A binder for this site on a bacterial glutaredoxin has to cover mixed chemistry. The surface is mostly helical, with aromatic and aliphatic side chains lying among amides and charges, so nonpolar area must be buried without stranding polar groups. The binder is a nanobody, numbered sequentially along its chain. All structures and binding outcomes here are computed, not measured.

Target: MASVIIYTTNSCPYCKAAKNLLHSKGIPYQEINVEEDQTKRKWLTQVTGQRTVPQIFINDKSIGGFQELSELDQEGKLDGMLV

Starting nanobody: EVQLVESGGGLVQPGGSLRLSCTASGMISRILAMGWYRQAPGNQRELAATIFYFGIEFYADSVKGRFTISRDKNTVYLQMNSLKPEDTAVYYCHLEERPSRGSNAGYWGQGTQVTVSS

Structure prediction before any mutation:
Amino acid sequence: MASVIIYTTNSCPYCKAAKNLLHSKGIPYQEINVEEDQTKRKWLTQVTGQRTVPQIFINDKSIGGFQELSELDQEGKLDGMLV
Amino acid sequence: EVQLVESGGGLVQPGGSLRLSCTASGMISRILAMGWYRQAPGNQRELAATIFYFGIEFYADSVKGRFTISRDKNTVYLQMNSLKPEDTAVYYCHLEERPSRGSNAGYWGQGTQVTVSS
């Protein structure tokens, strides 16, 4: 089964949008809040090349943030994910 | 190029209401989100509300319950009820378009002044 992990912070509009998009598609995900985890934030920047949240991983592979997730959604690729 | 035109600002007494609108025009491929930011003199621009392409809304804590965002195609609205003096600011329409990996910039309107004063 595919796995989805989303890294978030508090009061994050795009994090809310990403979680709601995944939920509306019935895609289970693990949320890791990094608001007060400077070490994890640095690690995310190193592995993704980005300093922003959300950061989304599918099957341990970085896909980027909400913009990239929305691209998958608009291309119909989320509907078949994790089946 | 995308252009954003705001309207509906003005002067209102505390407890009053205003409705802002913003229409986007130009070459718009796909809207990711539209929203309203506000900036009081001497402060940083802050998010007030945003609405995403699939209908999810986000509100700053300071306006939650008083402001309502909605969108009809390329026009976004902000209904502002129970206005307080601290809501006084220039309100800017913002549009984020796909794709923008490596870019955090969207398009901004010129701003419309909202003044809440007794």
């Amino acid at each position: 089964m595919a796995s989805v992990i989303i890294y978030t912070t508090n009061s994050c509009p795009y994090c809310k949008a990403a979680k709601n998009l995944l939920h509306s598609k019935g895609i289970p995900y693990q949320e890791i809040n990094v608001e007060e985890d400077q070490t994890k934030r640095k690690w995310l920047t190193q592995v993704t090349g980005q300093r922003t949240v959300p950061q989304i991983f599918i099957n341990d592979k970085s896909i980027g943030g909400f913009q990239e997730l929305s691209e998958l959604d608009q291309e119909g690729k989320l509907d078949g994910m994790l089946v | 190029e995308v252009q954003l035109v705001e309207s509906g600002g003005g002067l209102v007494q505390p407890g009053g209401s205003l409705r802002l609108s913003c229409t986007a025009s130009g070459m718009i491929s796909r809207i990711l989100a539209m929203g309203w930011y506000r900036q009081a003199p001497g402060n940083q621009r802050e998010l007030a509300a945003t609405i995403f392409y699939f209908g999810i809304e986000f509100y700053a804590d300071s306006v939650k319950g008083r402001f309502t965002i909605s969108r009809d195609k390329n026009t976004v609205y902000l209904q502002m009820n129970s206005l307080k003096p601290e809501d006084t600011a220039v309100y800017y329409c913002h549009l984020e378009e796909r794709p923008s990996r490596g870019s955090n910039a969207g398009y901004w309107g010129q701003g419309t002044q909202v003044t809440v004063s007794s």

Each trial mutates the working design, the best so far, and is compared with it.

## Trial 1: F52Q

F52Q sharply decreases predicted affinity. In the binder's CDR2, F52 lies against target P13, Y14, A17 and F66, a largely nonpolar patch. With glutamine, no reliable binding arrangement emerges, probably because a polar amide replaces the ring poorly.

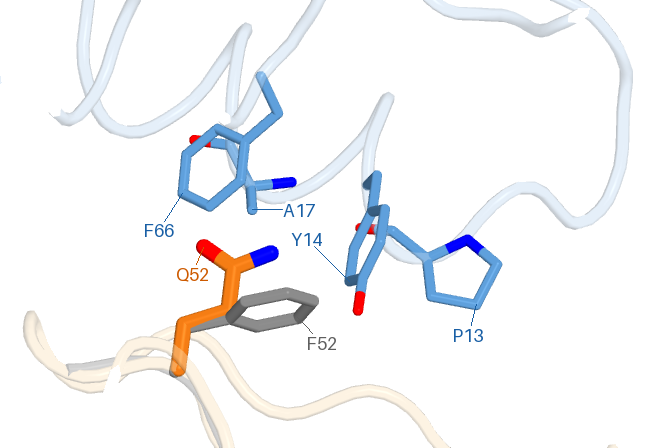
F52Q (old side chain gray, new orange) is laid onto the earlier pose beside target P13, Y14, A17 and F66 (blue). Throughout, dashed lines are the polar contacts of just the one model drawn; the discussion ignores those that don't recur across predictions.

## Trial 2: R30D+F52M

R30D+F52M is predicted to bind far worse. Binder R30, in CDR1, hydrogen-bonds to target Q74; aspartate shortens it and reverses its charge, while methionine removes the ring at 52. The variant cannot be placed with confidence, and either mutation could be responsible.

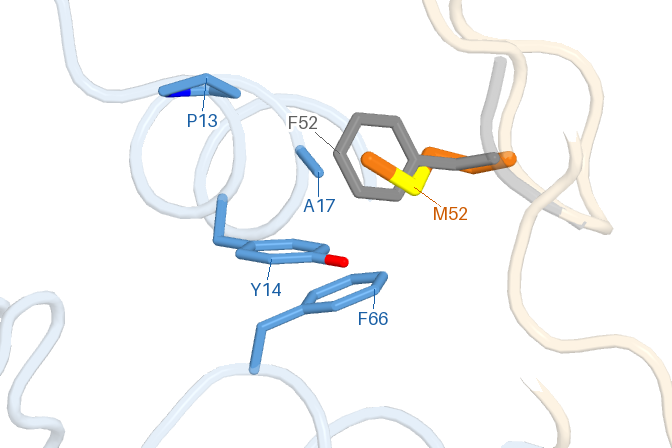
F52M is shown with target P13, Y14, A17 and F66.

## Trial 3: F54N+I56F

F54N+I56F outperforms in silico and becomes the working design. Binder F54 rested against target A17, L21 and F66, whereas asparagine only grazes N20 and L21. The new ring at 56 keeps isoleucine's contacts with target K16 and N20 and adds A17, perhaps compensating. The gain comes despite binder E57 losing its backbone hydrogen bond to target K16, and binder F58 its contact with S11.

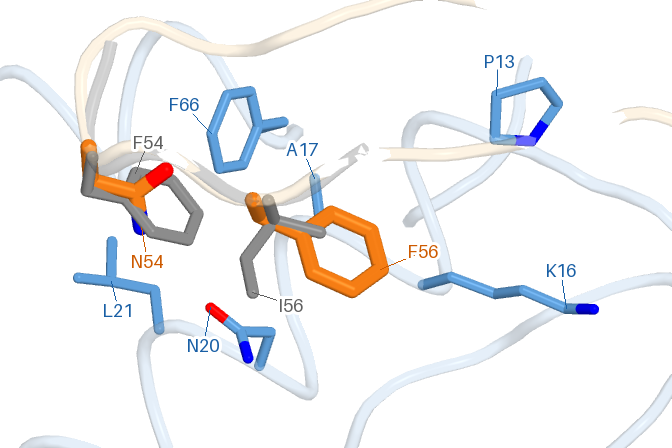
I56F and F54N appear with target P13, K16, A17, N20, L21 and F66.

## Trial 4: R30E+A33S+F58E+R98K

For R30E+A33S+F58E+R98K, the predicted effect is strongly negative, and the binding geometry is uncertain. Binder A33 and R98 had only marginal contacts. Likelier causes are the glutamates, which replace R30's bond to target Q74 and F58's ring against target P13 and K16.

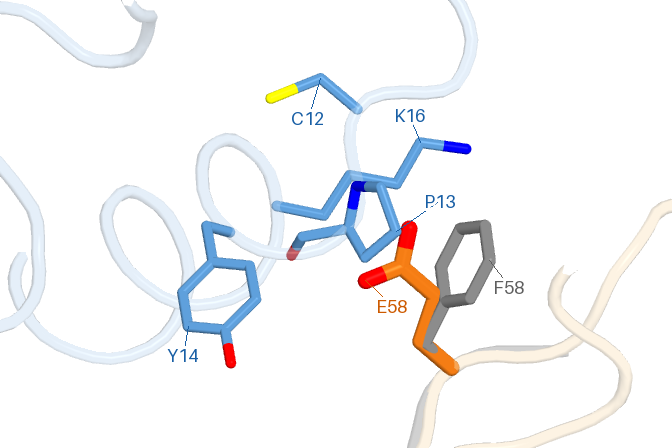
F58E is laid onto the earlier pose near target C12, P13, Y14 and K16.

## Trial 5: L32W

L32W underperforms badly in silico. The CDR1 leucine sits against target F66 and Q67, while the tryptophan variant finds no dependable placement. The space probably cannot hold so large a ring.

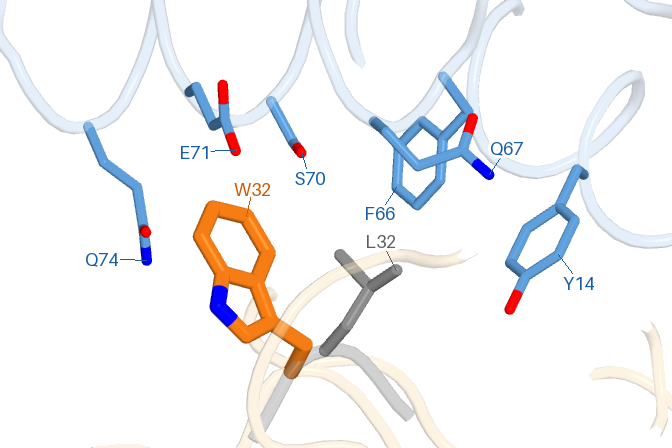
L32W is shown with target Y14, F66, Q67, S70, E71 and Q74.

## Trial 6: F52L

With F52L, predicted affinity falls steeply. The ring had been contacting target Y14, A17 and F66, and without it no convincing complex forms. Leucine is also nonpolar, so this patch seems to need phenylalanine's size or flat aromatic face as well.

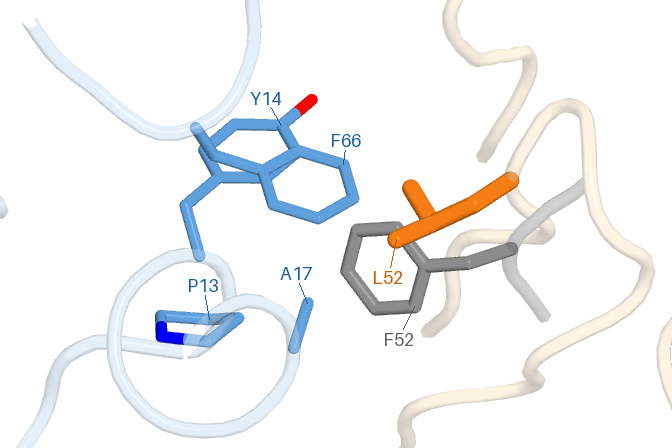
F52L appears beside target P13, Y14, A17 and F66.

## Trial 7: R30I+L32I+A33S+F56N

R30I+L32I+A33S+F56N is predicted to bind much worse, with no trustworthy pose. It removes the arginine that bonds to target Q74 and the ring covering target K16, A17 and N20. Either loss could matter, and the milder mutations at 32 and 33 cannot be judged separately.

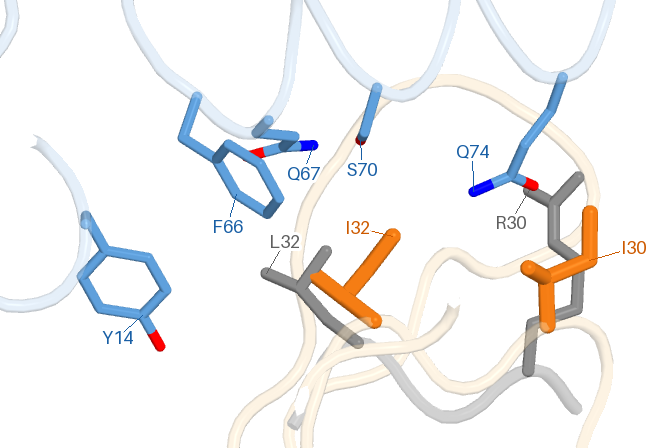
L32I and R30I are drawn with target Y14, F66, Q67, S70 and Q74.

## Trial 8: E96H+N104S

E96H+N104S leaves predicted affinity about the same and is not kept. In CDR3, histidine preserves glutamate's hydrogen bond to target Y14 and also leans against that residue. Binder 104, previously without a steady contact, bonds to target Q67, and binder Y53 gains target Q74. Why these additions bring no benefit is unclear.

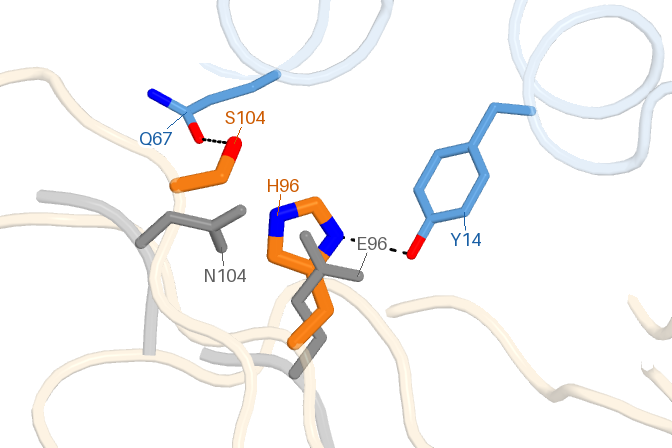
E96H and N104S are shown with target Y14 and Q67.

## Trial 9: F58Y+R98L

F58Y+R98L increases predicted affinity, and both mutations are carried forward. Tyrosine keeps the ring contacts with target P13 and K16. In CDR3, R98 only brushed target S70 and Q74, whereas leucine settles against Q67 and E71, plausibly along their methylene groups. Binder Y53 also gains target Q74. The contacts point toward R98L, but neither mutation is tested alone.

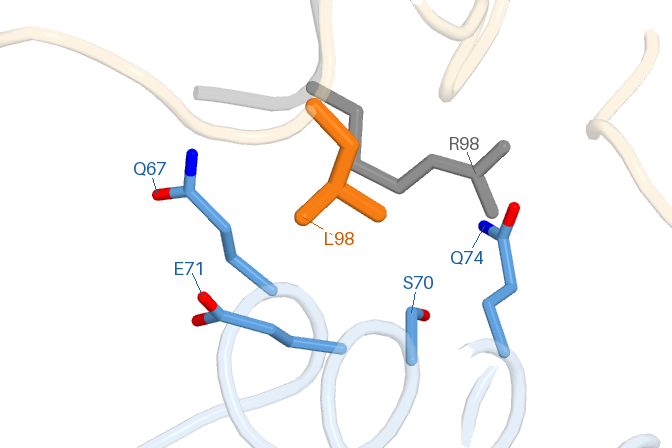
R98L appears with target Q67, S70, E71 and Q74.

## Trial 10: L32I+E57A+S100G+G106N

L32I+E57A+S100G+G106N is predicted to bind better and becomes the working design. Leucine at 32 was by now contacting only target F66; isoleucine reaches Q67 too. The other mutated positions make no steady contact before or after, so any contribution is probably indirect. Binder R30 gains a salt bridge with target E75, while binder L98 loses target Q67.

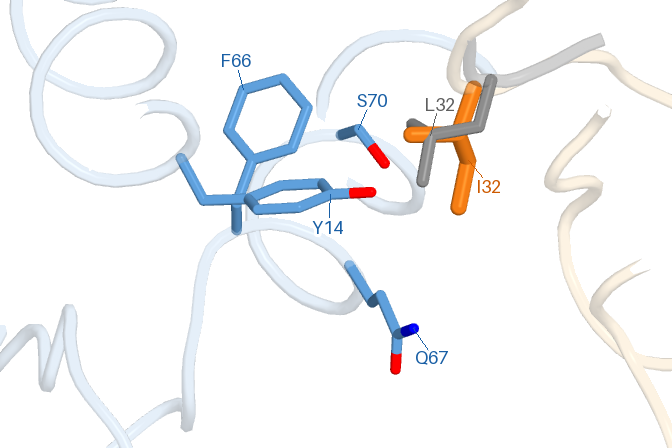
L32I is shown with target Y14, F66, Q67 and S70.

## Trial 11: I32P+L98Y

I32P+L98Y has a large negative predicted effect. Proline keeps target F66 but loses Q67. Tyrosine extends position 98 from target E71 to Q67 and E68, hydrogen-bonding to E68. Proline may distort CDR1, or tyrosine may crowd its surroundings; either way, added contacts do not guarantee a better prediction.

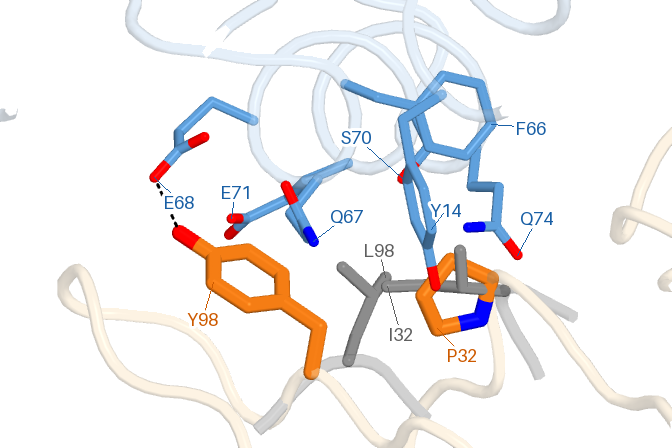
L98Y and I32P are drawn with target Y14, F66, Q67, E68, S70, E71 and Q74.

## Trial 12: I32L+F52L+F56W+H94Q

Under I32L+F52L+F56W+H94Q, predicted affinity decreases greatly and the nanobody's placement becomes unreliable. F52L was already damaging alone and could suffice, by again removing the ring from target Y14, A17 and F66. Little can therefore be inferred about the other mutations, including the larger ring beside target K16 and N20.

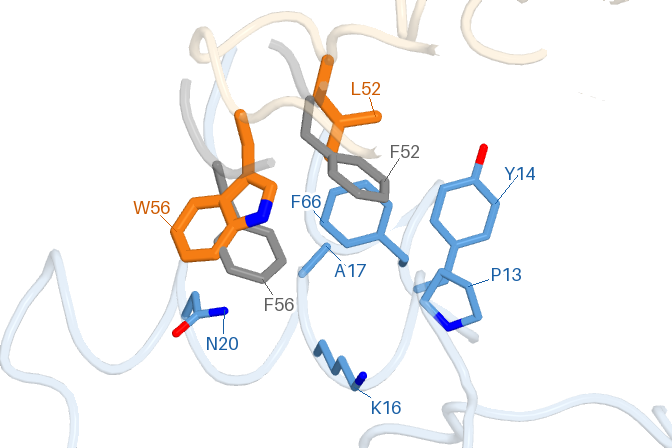
F52L and F56W appear with target P13, Y14, K16, A17, N20 and F66.

## Trial 13: I31L+N54T+Y58Q+H94V

I31L+N54T+Y58Q+H94V underperforms heavily in silico. Binder N54 had come to hydrogen-bond with target N20, and threonine loses that bond. Glutamine at 58 keeps target P13 and K16 and bonds to P13's backbone, L31 gains a backbone bond to target Q74, and V94 loses a faint contact with target Y14.

Elsewhere, binder R30 and L98 add contacts, but I32, framework L47 and Y53 lose target Q67, P13 and F66, respectively. The new hydrogen bonds apparently cannot offset the losses.

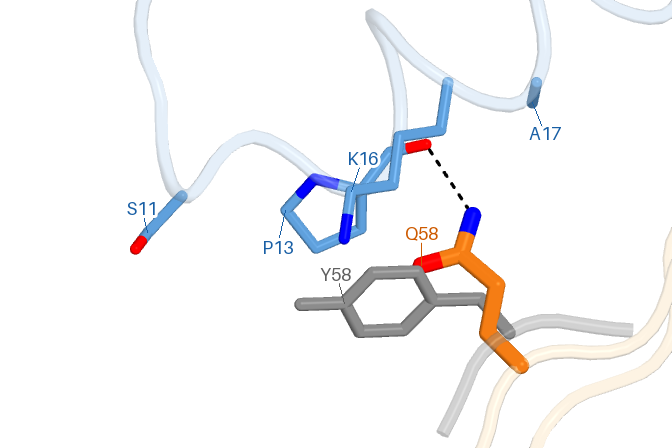
Y58Q is shown with target S11, P13, K16 and A17.

## Trial 14: E96H

E96H increases predicted affinity and is kept. Like glutamate, histidine hydrogen-bonds to target Y14 and Q67 and rests against Y14, though it packs less with Q67. The contacts do not explain the gain; shedding a negative charge near target E68 and E71 might. This mutation gave no net benefit in trial 8, so N104S or the different background seems to matter.

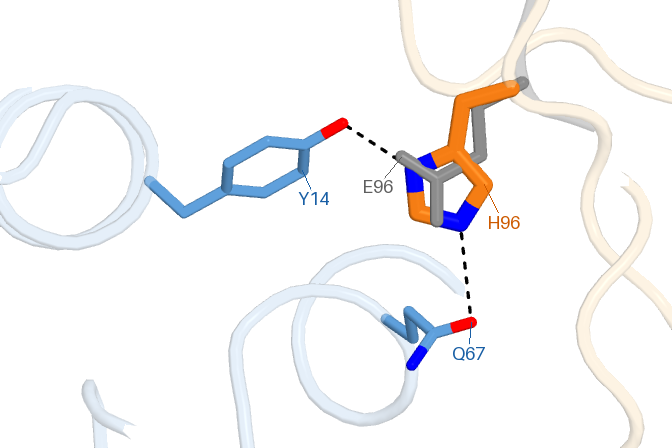
E96H appears beside target Y14 and Q67.

## Trial 15: F52M+Y53Q

F52M+Y53Q is predicted to bind far worse. Binder F52 covered target Y14, A17 and F66, while Y53 lay against F66, S70 and Q74 and hydrogen-bonded to D73. Without these rings, the modelled nanobody moves: M52 meets target W43, F57 and D60, and Q53 just skims D60. The pair probably anchors the original pose.

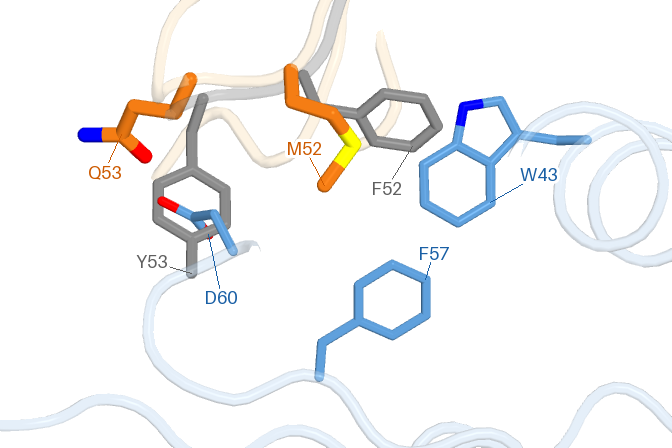
F52M and Y53Q are shown with target W43, F57 and D60, the old binder laid onto the new pose.

## Trial 16: R30H+I31H+N54V+F56I

R30H+I31H+N54V+F56I markedly decreases predicted affinity, leaving no well-defined complex. It gives up the arginine that pairs with target E75, the amide that bonds to target N20 and the ring over target K16, A17 and N20. Binder I31 had little contact to lose. No single cause can be isolated.

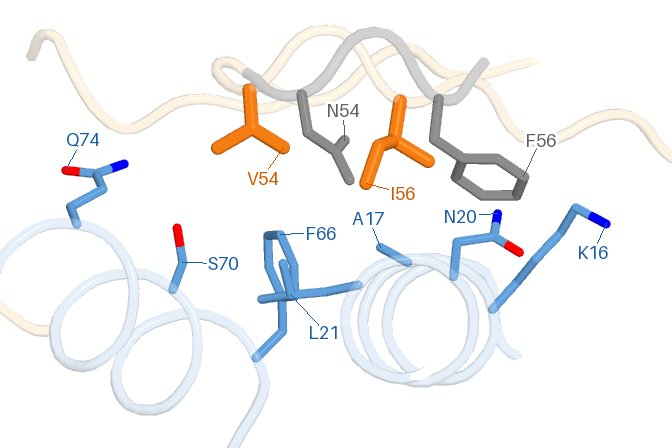
F56I and N54V are drawn with target K16, A17, N20, L21, F66, S70 and Q74.

## What this target wants

The best design comes from trial 14 and carries L32I+F54N+I56F+E57A+F58Y+E96H+R98L+S100G+G106N. It is predicted to bind far better than the start, with a confidently modelled interface.

Final nanobody: EVQLVESGGGLVQPGGSLRLSCTASGMISRIIAMGWYRQAPGNQRELAATIFYNGFAYYADSVKGRFTISRDKNTVYLQMNSLKPEDTAVYYCHLHELPGRGSNANYWGQGTQVTVSS

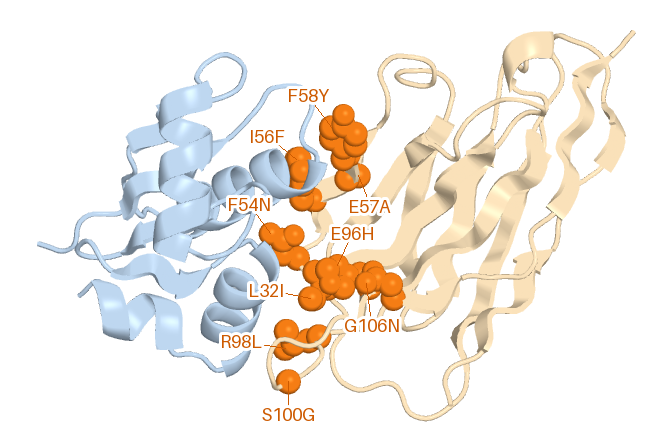
The final complex shows the target in pale blue, the binder in pale orange and side chains that differ from the start as orange spheres.

The predictions favor an aromatic CDR2. The clearest requirement is binder F52, against target Y14, A17 and F66. Around it, binder Y53 covers target F66, S70 and Q74 and bonds to D73, F56 covers target K16, A17 and N20, and Y58 joins framework L47 at target P13.

They also favor medium aliphatic side chains: binder I32 against target F66 and Q67, and L98 against target E71. Polar groups appear useful where they have partners: binder R30 with target E75, N54 with target N20, and H96 with target Y14 and Q67. Apart from positions 52 and 96 and the size limit at 32, these preferences rest on contacts and combined mutations.

The predictions argue most directly against a nonaromatic residue at 52 or tryptophan at 32. More tentatively, they discourage proline at 32, replacing R30, and removing the rings at 53, 56 or 58.